# Mutating a nanobody against a Gilvimarinus glycoside hydrolase

Target, a glycoside hydrolase from Gilvimarinus: MLRVSWLVFLLLSCSFSWAQQGPNSNFIYFTEGQTPDPWHWVLADPGNWWMPVEDDGGRSANGKVTLTSAKDKDFPGAISLKWKKSDDWGSVTLSGGMLDISKFEQAAELVIAMRVNTKVPATVNVKMACGEDCEAEVNVADNLKNMKRGQWMALPIALDCFSANGVDLSKVNWPFSIGTAGKLELDIVEISLAPMAEGEEGCVPNS

Starting nanobody, numbered sequentially along the chain: QVQLVESGGGLVQPGRSLRLSCAASGYNFNVAPAAWYRQAPGKQRELVASIGFGGRTNYADSVKGRFTISRDNGKNTVYLQMNSLKPEDTAVYYCNVGKGKYWGQGTQVTVSS

Computed backbone of the complex, before any changes:
Amino acid sequence: MLRVSWLVFLLLSCSFSWAQQGPNSNFIYFTEGQTPDPWHWVLADPGNWWMPVEDDGGRSANGKVTLTSAKDKDFPGAISLKWKKSDDWGSVTLSGGMLDISKFEQAAELVIAMRVNTKVPATVNVKMACGEDCEAEVNVADNLKNMKRGQWMALPIALDCFSANGVDLSKVNWPFSIGTAGKLELDIVEISLAPMAEGEEGCVPNS
Amino acid sequence: QVQLVESGGGLVQPGRSLRLSCAASGYNFNVAPAAWYRQAPGKQRELVASIGFGGRTNYADSVKGRFTISRDNGKNTVYLQMNSLKPEDTAVYYCNVGKGKYWGQGTQVTVSS
């Protein structure tokens, strides 16, 4: 019985059942419950603008926004973001890394694979940031209102929507932030950078 | 019940094109990851192309520049456009949706003169 020699054998050949690479964090910022290193979630409201999320989700300091599991049977790693009704602004941000995505400015879009579960307030801003005084927002409320409530859909935002409004795409430290003052519930399964579809226009200005 | 039905396979001459389709029914997979795999006789099944939640695509080195994976969310269908076909592309092609969760029955592609 030579169980030790066969195990050493297989471990040394370890071309590896663990050869599974994690998602490439240059292009995938959240997928199915993973924030690929170095990305992590941060919650904010007027009580504290910097509340890192740990393993099981989180709540902003005043409870304006929460991040929990969506408990979705088809996408078990999907998260649920819930903003309470109030006048306060709450936001959810991916942070921890630094990106140079400037070469994709005319060729790529930020894509949020999501599901909207409630009425949509008049303002829901997706933000990209590149440091202090370096940020831009896109109000996606009309886009979200056009999504079928309760259905998974993709929201694409061309990168030049952000760079045209002052983001330096060579030093992006917040590839994604979403915020509102209104009540909103939505689920997210992935946030990533993807090629623009064939024939897709660049940024179409939103009000 | 979820079903995947591949179509578009066949016998073609080298250098020609085929378009494979994978139609999903029983569930709406507008954003679900999808992939095409292939298996030649006596070989392991290999990834050919994949498309992620956000539309990010990946290709095997042997097909880059010749094959294109795409998705039509309105038809709940994933496509593989296969150009400049070579005898080495001969295989059964399998559609996969949901990162291994759902598989089609396979469609034969044969490239020969």
């Amino acid at each position: 019985m030579l169980r030790v020699s066969w195990l050493v054998f297989l471990l040394l050949s370890c071309s590896f059942s663990w050869a599974q690479q994690g998602p490439n964090s240059n292009f995938i910022y959240f997928t199915e419950g993973q924030t690929p290193d170095p990305w992590h979630w941060v919650l904010a409201d007027p009580g504290n603008w910097w509340m890192p999320v740990e393993d099981d989700g989180g709540r902003s300091a005043n409870g304006k926004v929460t991040l929990t599991s969506a408990k979705d049977k088809d996408f078990p790693g999907a998260i649920s973001l819930k903003w309470k009704k109030s006048d306060d602004w709450g936001s959810v941000t991916l942070s921890g890394g630094m990106l140079d995505i400037s070469k994709f400015e005319q060729a790529a879009e930020l894509v949020i694979a999501m599901r909207v579960n409630t009425k949509v307030p008049a303002t829901v801003n997706v933000k990209m940031a590149c440091g202090e005084d370096c940020e831009a927002e896109v109000n996606v409320a009309d886009n979200l209102k056009n999504m079928k409530r309760g259905q998974w859909m993709a929201l694409p935002i061309a990168l030049d929507c952000f760079s045209a409004n002052g983001v330096d795409l060579s030093k992006v430290n917040w590839p994604f932030s979403i915020g509102t003052a209104g009540k909103l519930e939505l689920d997210i399964v992935e946030i990533s950078l993807a090629p623009m579809a064939e024939g897709e226009e660049g940024c179409v200005p939103n009000s | 019940q979820v079903q995947l039905v591949e179509s578009g396979g066949g016998l073609v001459q080298p250098g020609r094109s085929l378009r494979l389709s994978c139609a999903a029914s029983g569930y709406n997979f507008n954003v679900a990851p999808a992939a095409w795999y292939r298996q030649a006789p006596g070989k392991q099944r290999e990834l050919v192309a994949s498309i992620g939640f956000g539309g990010r695509t990946n290709y095997a080195d042997s097909v880059k520049g010749r094959f294109t994976i795409s998705r039509d969310n309105g038809k709940n269908t994933v496509y593989l456009q296969m150009n400049s076909l070579k005898p080495e592309d001969t295989a059964v092609y399998y559609c996969n949706v949901g990162k291994g969760k759902y598989w089609g029955q396979g469609t034969q592609v044969t490239v020969s003169s």

All structures and all changes in binding were computed rather than measured.

## 1. Phe53 to Lys

Given Phe53 to Lys, the binder was predicted to bind the target worse. This CDR2 ring had rested against the target's Glu32, Phe75, Val189 and Glu190, and the mutant could not be placed reliably. Lysine might have paired with either glutamate, but charge apparently could not replace a broad hydrophobic face.

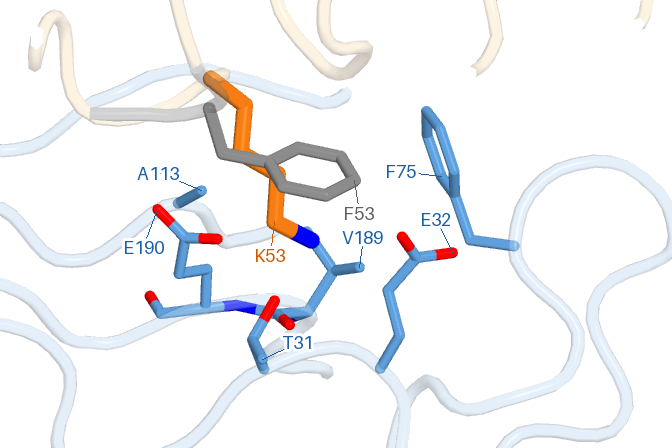
Phe53 to Lys overlaid on the earlier pose near target Glu32, Phe75, Val189 and Glu190, with the old side chain gray, the new one orange and target residues blue. Throughout, dashed lines are the polar contacts of just the one model drawn; the text follows the consensus of the predictions, so the two can differ.

## 2. Tyr27 to Leu, Gly55 to Leu, Arg56 to Ser

When Tyr27 to Leu, Gly55 to Leu and Arg56 to Ser were introduced together, predicted binding weakened. In CDR1, Tyr27 had hydrogen-bonded to target Asp74, which a leucine side chain cannot do. In CDR2, Gly55 had grazed target Ala194 and Arg56 had leaned on target Phe27. The mutant had no dependable pose, and no single mutation could be blamed.

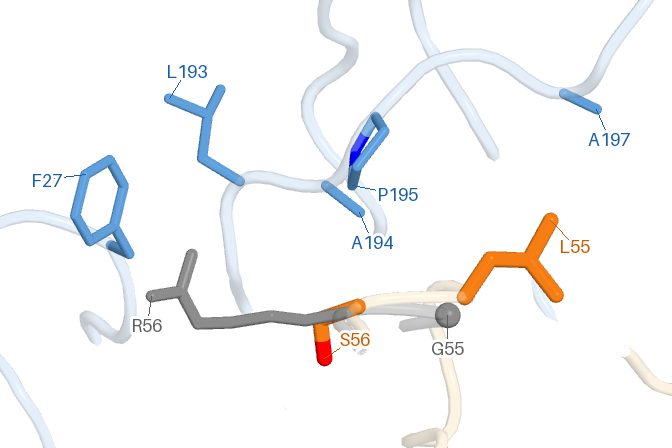
Arg56 to Ser and Gly55 to Leu overlaid on the earlier pose near target Phe27, Leu193 and Ala194.

## 3. Val31 to Phe

After Val31 to Phe, the computed affinity was lower. This CDR1 valine had nestled among the target's Phe75, Ala113, Trp152, Met153 and Ala154. The mutant's placement was uncertain, perhaps because a ring was too large for that hydrophobic pocket.

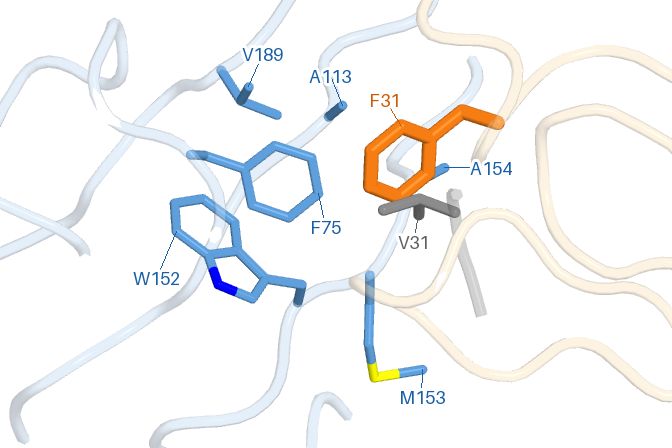
Val31 to Phe among target Phe75, Ala113, Trp152, Met153 and Ala154.

## 4. Phe53 to Asn, Gly54 to Leu, Lys101 to His

The model said that Phe53 to Asn, Gly54 to Leu and Lys101 to His together weakened the interface. They removed the aromatic ring, added bulk where the Gly54 backbone had hydrogen-bonded to target Glu190, and replaced the CDR3 lysine salt-bridged to target Asp74. No trustworthy pose emerged, and their effects could not be separated.

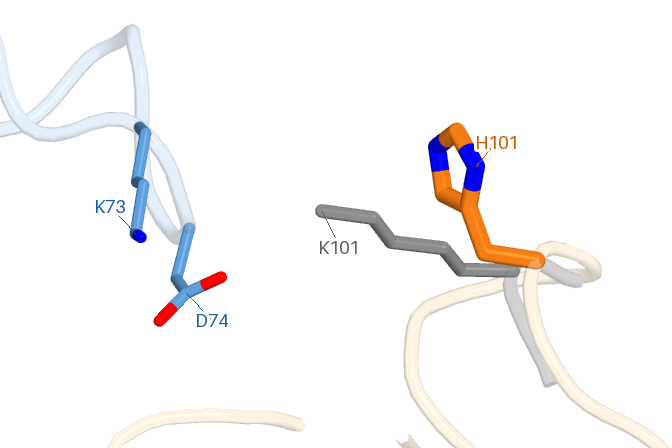
Lys101 to His overlaid on the earlier pose near target Lys73 and Asp74.

## 5. Ala32 to Asn

In the prediction, the Ala32 to Asn mutant seemed to bind less strongly than the running best, still the starting design. The CDR1 methyl group had touched target Phe75. A larger, polar amide probably suited that spot poorly, though the pose was too uncertain to tell.

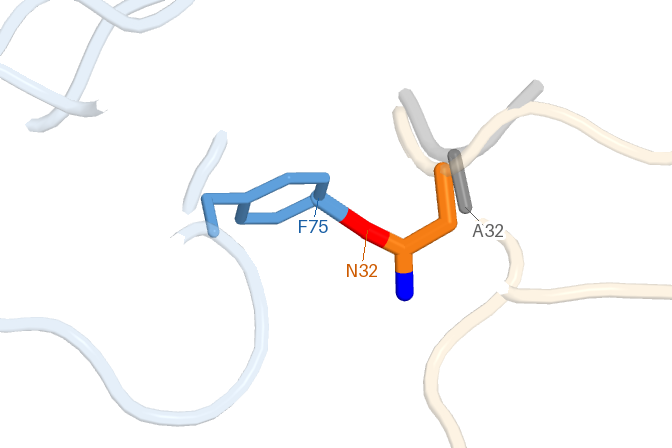
Ala32 to Asn beside target Phe75.

## 6. Lys99 to Tyr

Lys99 to Tyr appeared to leave predicted affinity lower. This CDR3 lysine had formed a salt bridge with target Glu32. Tyrosine lacks the positive charge, which may be why the mutant found no convincing position on the target.

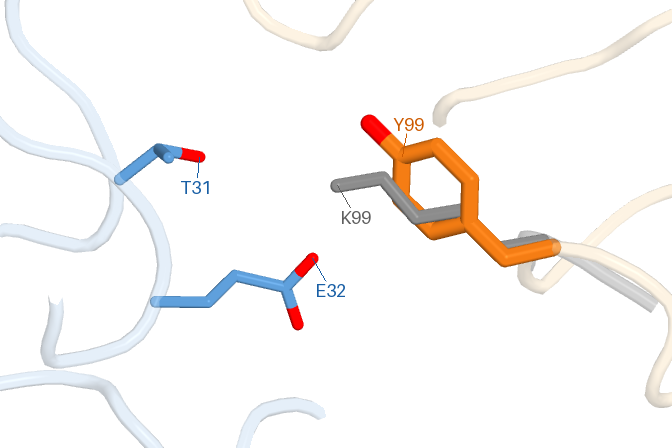
Lys99 to Tyr overlaid on the earlier pose near target Thr31 and Glu32.

## 7. Phe53 to Gly

Given Phe53 to Gly, the binder was expected to bind worse. Glycine left no side chain to cover target Phe75 and Val189, and the pose was again unreliable. As with lysine, the loss of the ring was the likely cause.

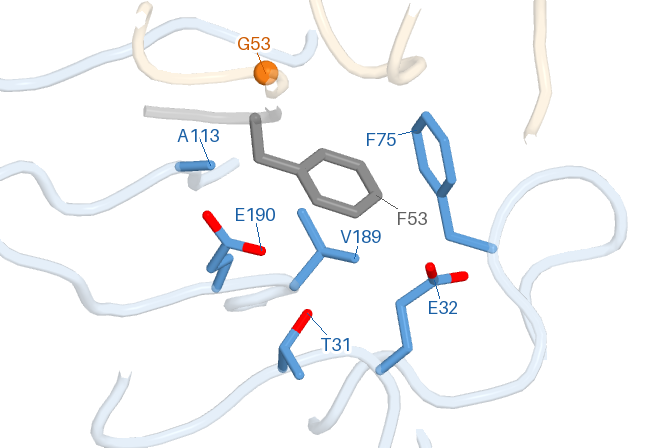
Phe53 to Gly overlaid on the earlier pose near target Glu32, Phe75, Val189 and Glu190.

## 8. Gly98 to Asn

When Gly98 to Asn was introduced, predicted binding improved. The CDR3 glycine had made no lasting contact, whereas asparagine hydrogen-bonded to the backbone of target Asp74 and lay against Phe75. The binder's Arg56 and Lys101 also gained hydrogen bonds to the backbones of target Leu193 and Lys73, respectively. A short polar side chain seemed to anchor CDR3, and this mutant became the running best.

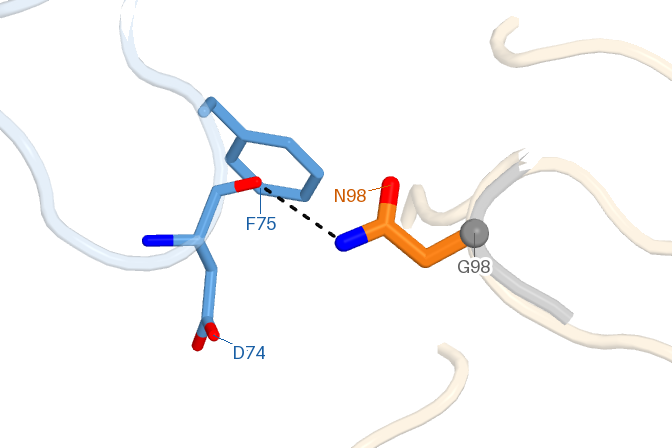
Gly98 to Asn beside target Asp74 and Phe75.

## 9. Tyr27 to Arg, Phe53 to Tyr, Asn58 to Asp

After Tyr27 to Arg, Phe53 to Tyr and Asn58 to Asp, the computed affinity was higher. Tyr27 had rested against target Asp74; arginine kept that contact and added a salt bridge. Tyr53 retained most of the ring's neighbors, apart from target Ala113, and added a hydrogen bond to Glu32. Position 58 in CDR2 made no stable contact either way.

Elsewhere, the binder's Asn28 met target Gln151, its Phe29 met Asp74, and its framework Asn73 hydrogen-bonded to the Ala154 backbone. The new bonds to acidic residues plausibly helped, but no mutation was tested alone. All three were carried forward.

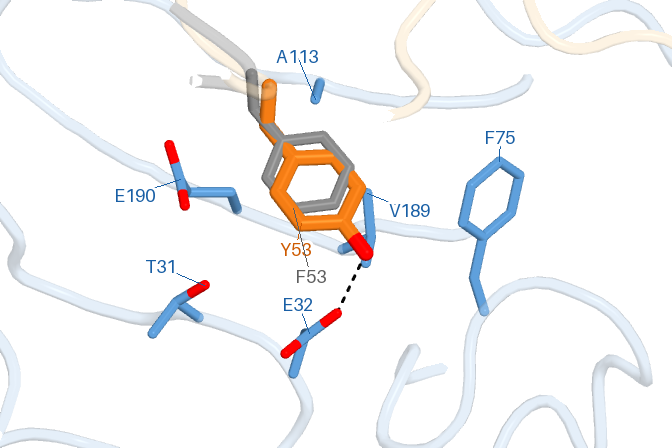
Phe53 to Tyr among target Glu32, Phe75, Val189 and Glu190.

## 10. Gly54 to Ile

The model said that Gly54 to Ile greatly weakened the interface. Isoleucine reached target Val111 and Ala194, but the backbone hydrogen bond to Glu190 disappeared. The binder's Arg56 lost its contact with target Ala194, and its Gly74 lost a backbone hydrogen bond to Gln151. The branched side chain may have been bulky enough to displace its neighbors.

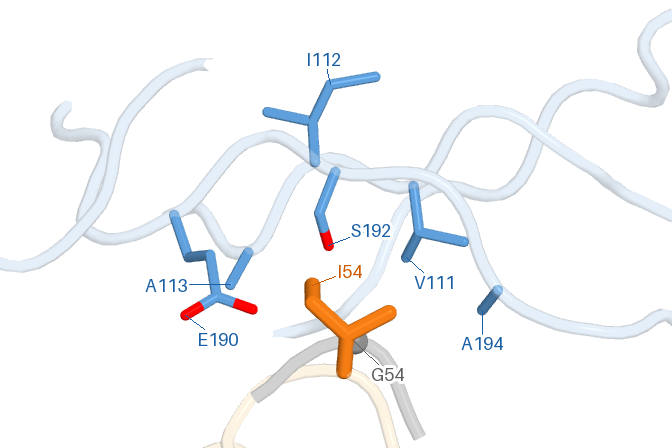
Gly54 to Ile near target Val111, Glu190 and Ala194.

## 11. Asn30 to Thr

The Asn30 to Thr mutant seemed, by computation, to bind less strongly than the running best. Both residues hydrogen-bonded from CDR1 to the backbone of target Trp152. However, the binder's Phe29 came away from target Asp74, and its Asn73 from Ala154. Threonine's branching may have reshaped the loop.

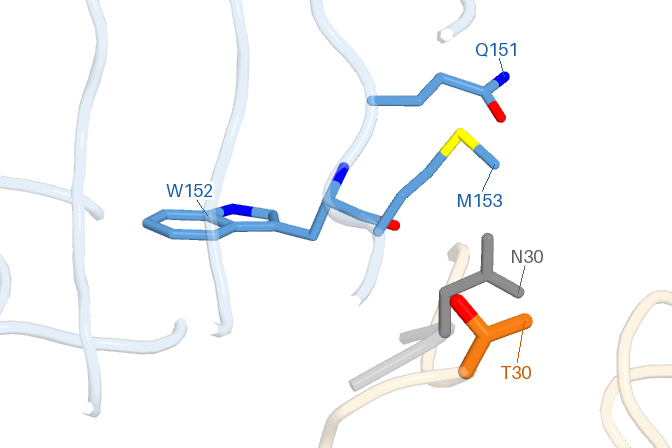
Asn30 to Thr beside target Gln151, Trp152 and Met153.

## 12. Tyr53 to Leu

Tyr53 to Leu appeared to leave predicted affinity far lower. Leucine still touched target Glu32, Phe75, Val189 and Glu190, but could not hydrogen-bond to Glu32. The binder's Arg56 also lost target Ala194, and its Gly74 lost the bond to Gln151. Hydrophobicity alone seemed insufficient, with the ring's shape and its hydroxyl both possibly contributing.

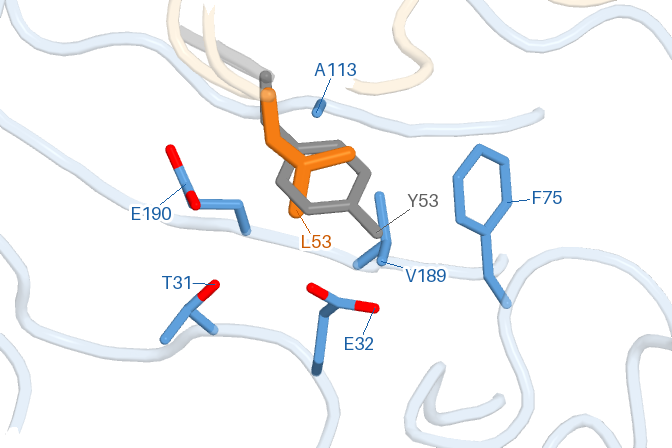
Tyr53 to Leu among target Glu32, Phe75, Val189 and Glu190.

## 13. Asn28 to Thr

Given Asn28 to Thr, the binder was predicted to bind worse. The CDR1 asparagine had lain against target Gln151 and Trp152 and hydrogen-bonded to the Trp152 backbone. Threonine only brushed Gln151, probably for lack of the amide's reach. Although the binder's Tyr53 gained target Ala113, its Phe29 left Asp74, and the hydrogen bonds from Gly54 to Glu190 and from Asn73 to Ala154 were lost.

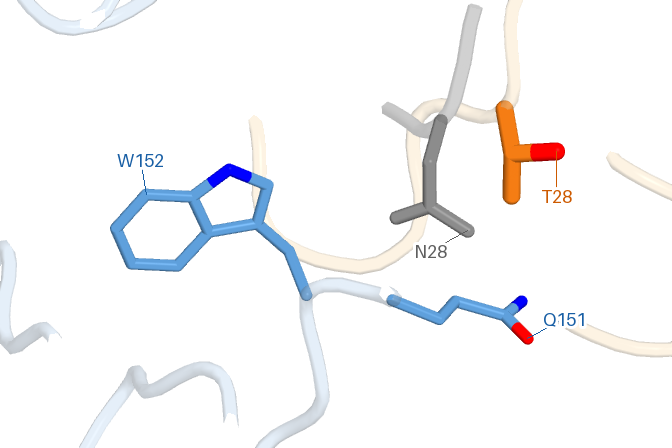
Asn28 to Thr beside target Gln151 and Trp152.

## 14. Lys101 to Pro

When Lys101 to Pro was introduced, predicted binding stayed about the same. The hydrogen bond to the backbone of target Lys73 vanished, proline made no lasting contact, and the pose shifted. The binder's Tyr53 and Asn98 gained contacts with target Ala113 and Phe75, respectively, while its Gly54 lost the bond to Glu190 and its Asn73 left Ala154. Gains and losses may have canceled out, and the running best kept its lysine.

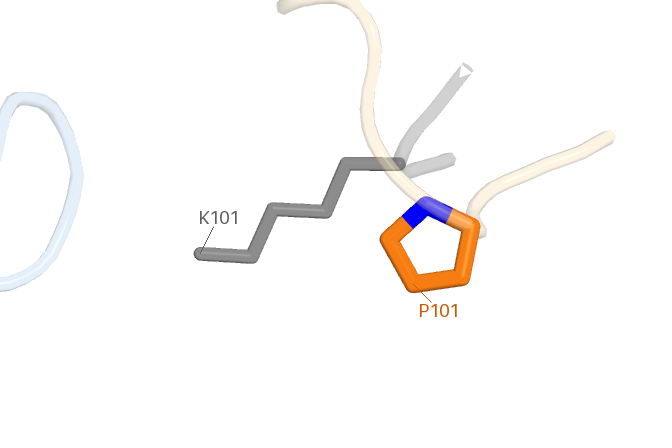
Lys101 to Pro, with the old binder overlaid on the new pose and no target residue close enough to draw.

## 15. Gly54 to Ala

After Gly54 to Ala, the computed affinity was much higher. Like isoleucine, alanine gave up the backbone hydrogen bond to target Glu190 and touched Val111, but it cost no contacts elsewhere. That bond therefore seemed dispensable, and the gap apparently had room for a methyl group but little more. This mutant became the running best.

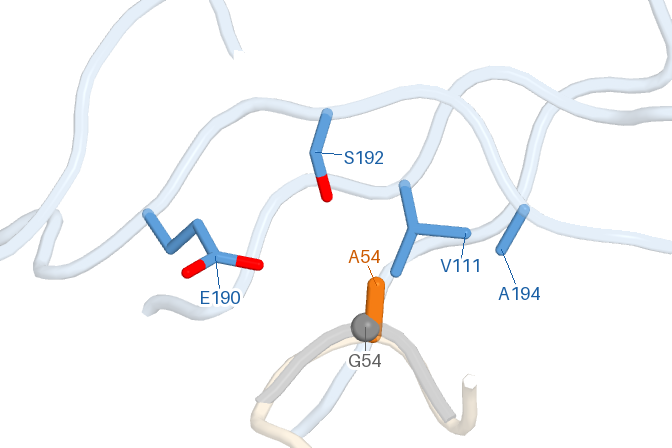
Gly54 to Ala near target Val111, Glu190, Ser192 and Ala194.

## 16. Asn30 to His

The model said that Asn30 to His sharply weakened the interface. Histidine hydrogen-bonded to target Gln151 instead of the Trp152 backbone. The binder's Val31 gained target Phe75, but its Phe29 and Asn73 lost their contacts with Asp74 and Ala154, as they had with threonine. Asparagine's shape seemed to support the surrounding interface better than either replacement.

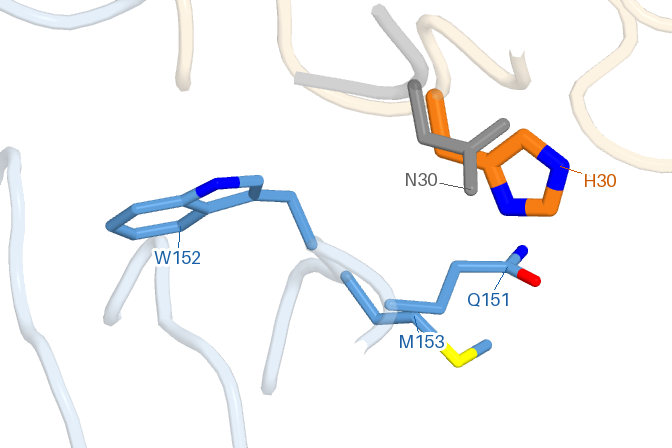
Asn30 to His beside target Gln151, Trp152 and Met153.

## The final design

The best design was mutant 15, which carried Tyr27 to Arg, Phe53 to Tyr, Gly54 to Ala, Asn58 to Asp and Gly98 to Asn. It was predicted to bind far better than the start, with a confidently modelled interface.

Final sequence: QVQLVESGGGLVQPGRSLRLSCAASGRNFNVAPAAWYRQAPGKQRELVASIGYAGRTDYADSVKGRFTISRDNGKNTVYLQMNSLKPEDTAVYYCNVNKGKYWGQGTQVTVSS

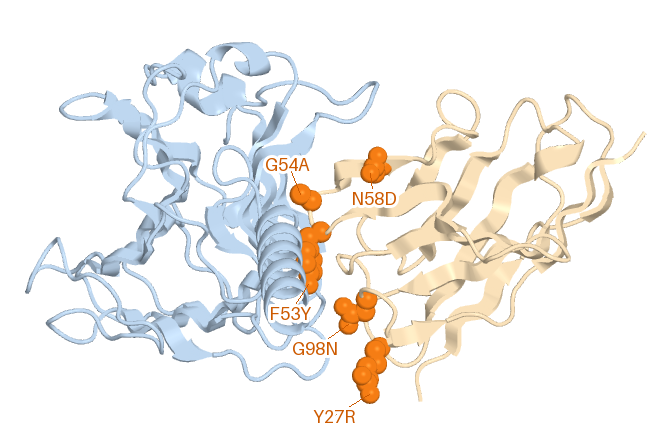
The whole final complex, with the target pale blue, the binder pale orange and the side chains that differ from the start as orange spheres.

## What the target wanted

The predictions favored a closely fitted hydrophobic center. At binder position 53 that meant an aromatic ring against target Phe75 and Val189, with tyrosine also bonding to Glu32. Small side chains suited the spaces nearby: Val31 against target Ala113 and the Trp152 to Ala154 stretch, Ala32 against Phe75, and Ala54 against Val111.

Around that center, they favored asparagines that bonded to the target's backbone, with binder Asn28 and Asn30 at Trp152 and Asn98 at Asp74. Positive residues faced acidic ones: binder Lys99 paired with target Glu32, Arg27 with Asp74, and Arg56 with Glu190, although neither arginine was tested alone. Lys101 appeared replaceable.

The predictions argued against removing the ring at 53, adding bulk at 31 or 32, going as large as isoleucine at 54, dropping the charge at 99, or exchanging the asparagines at 28 and 30.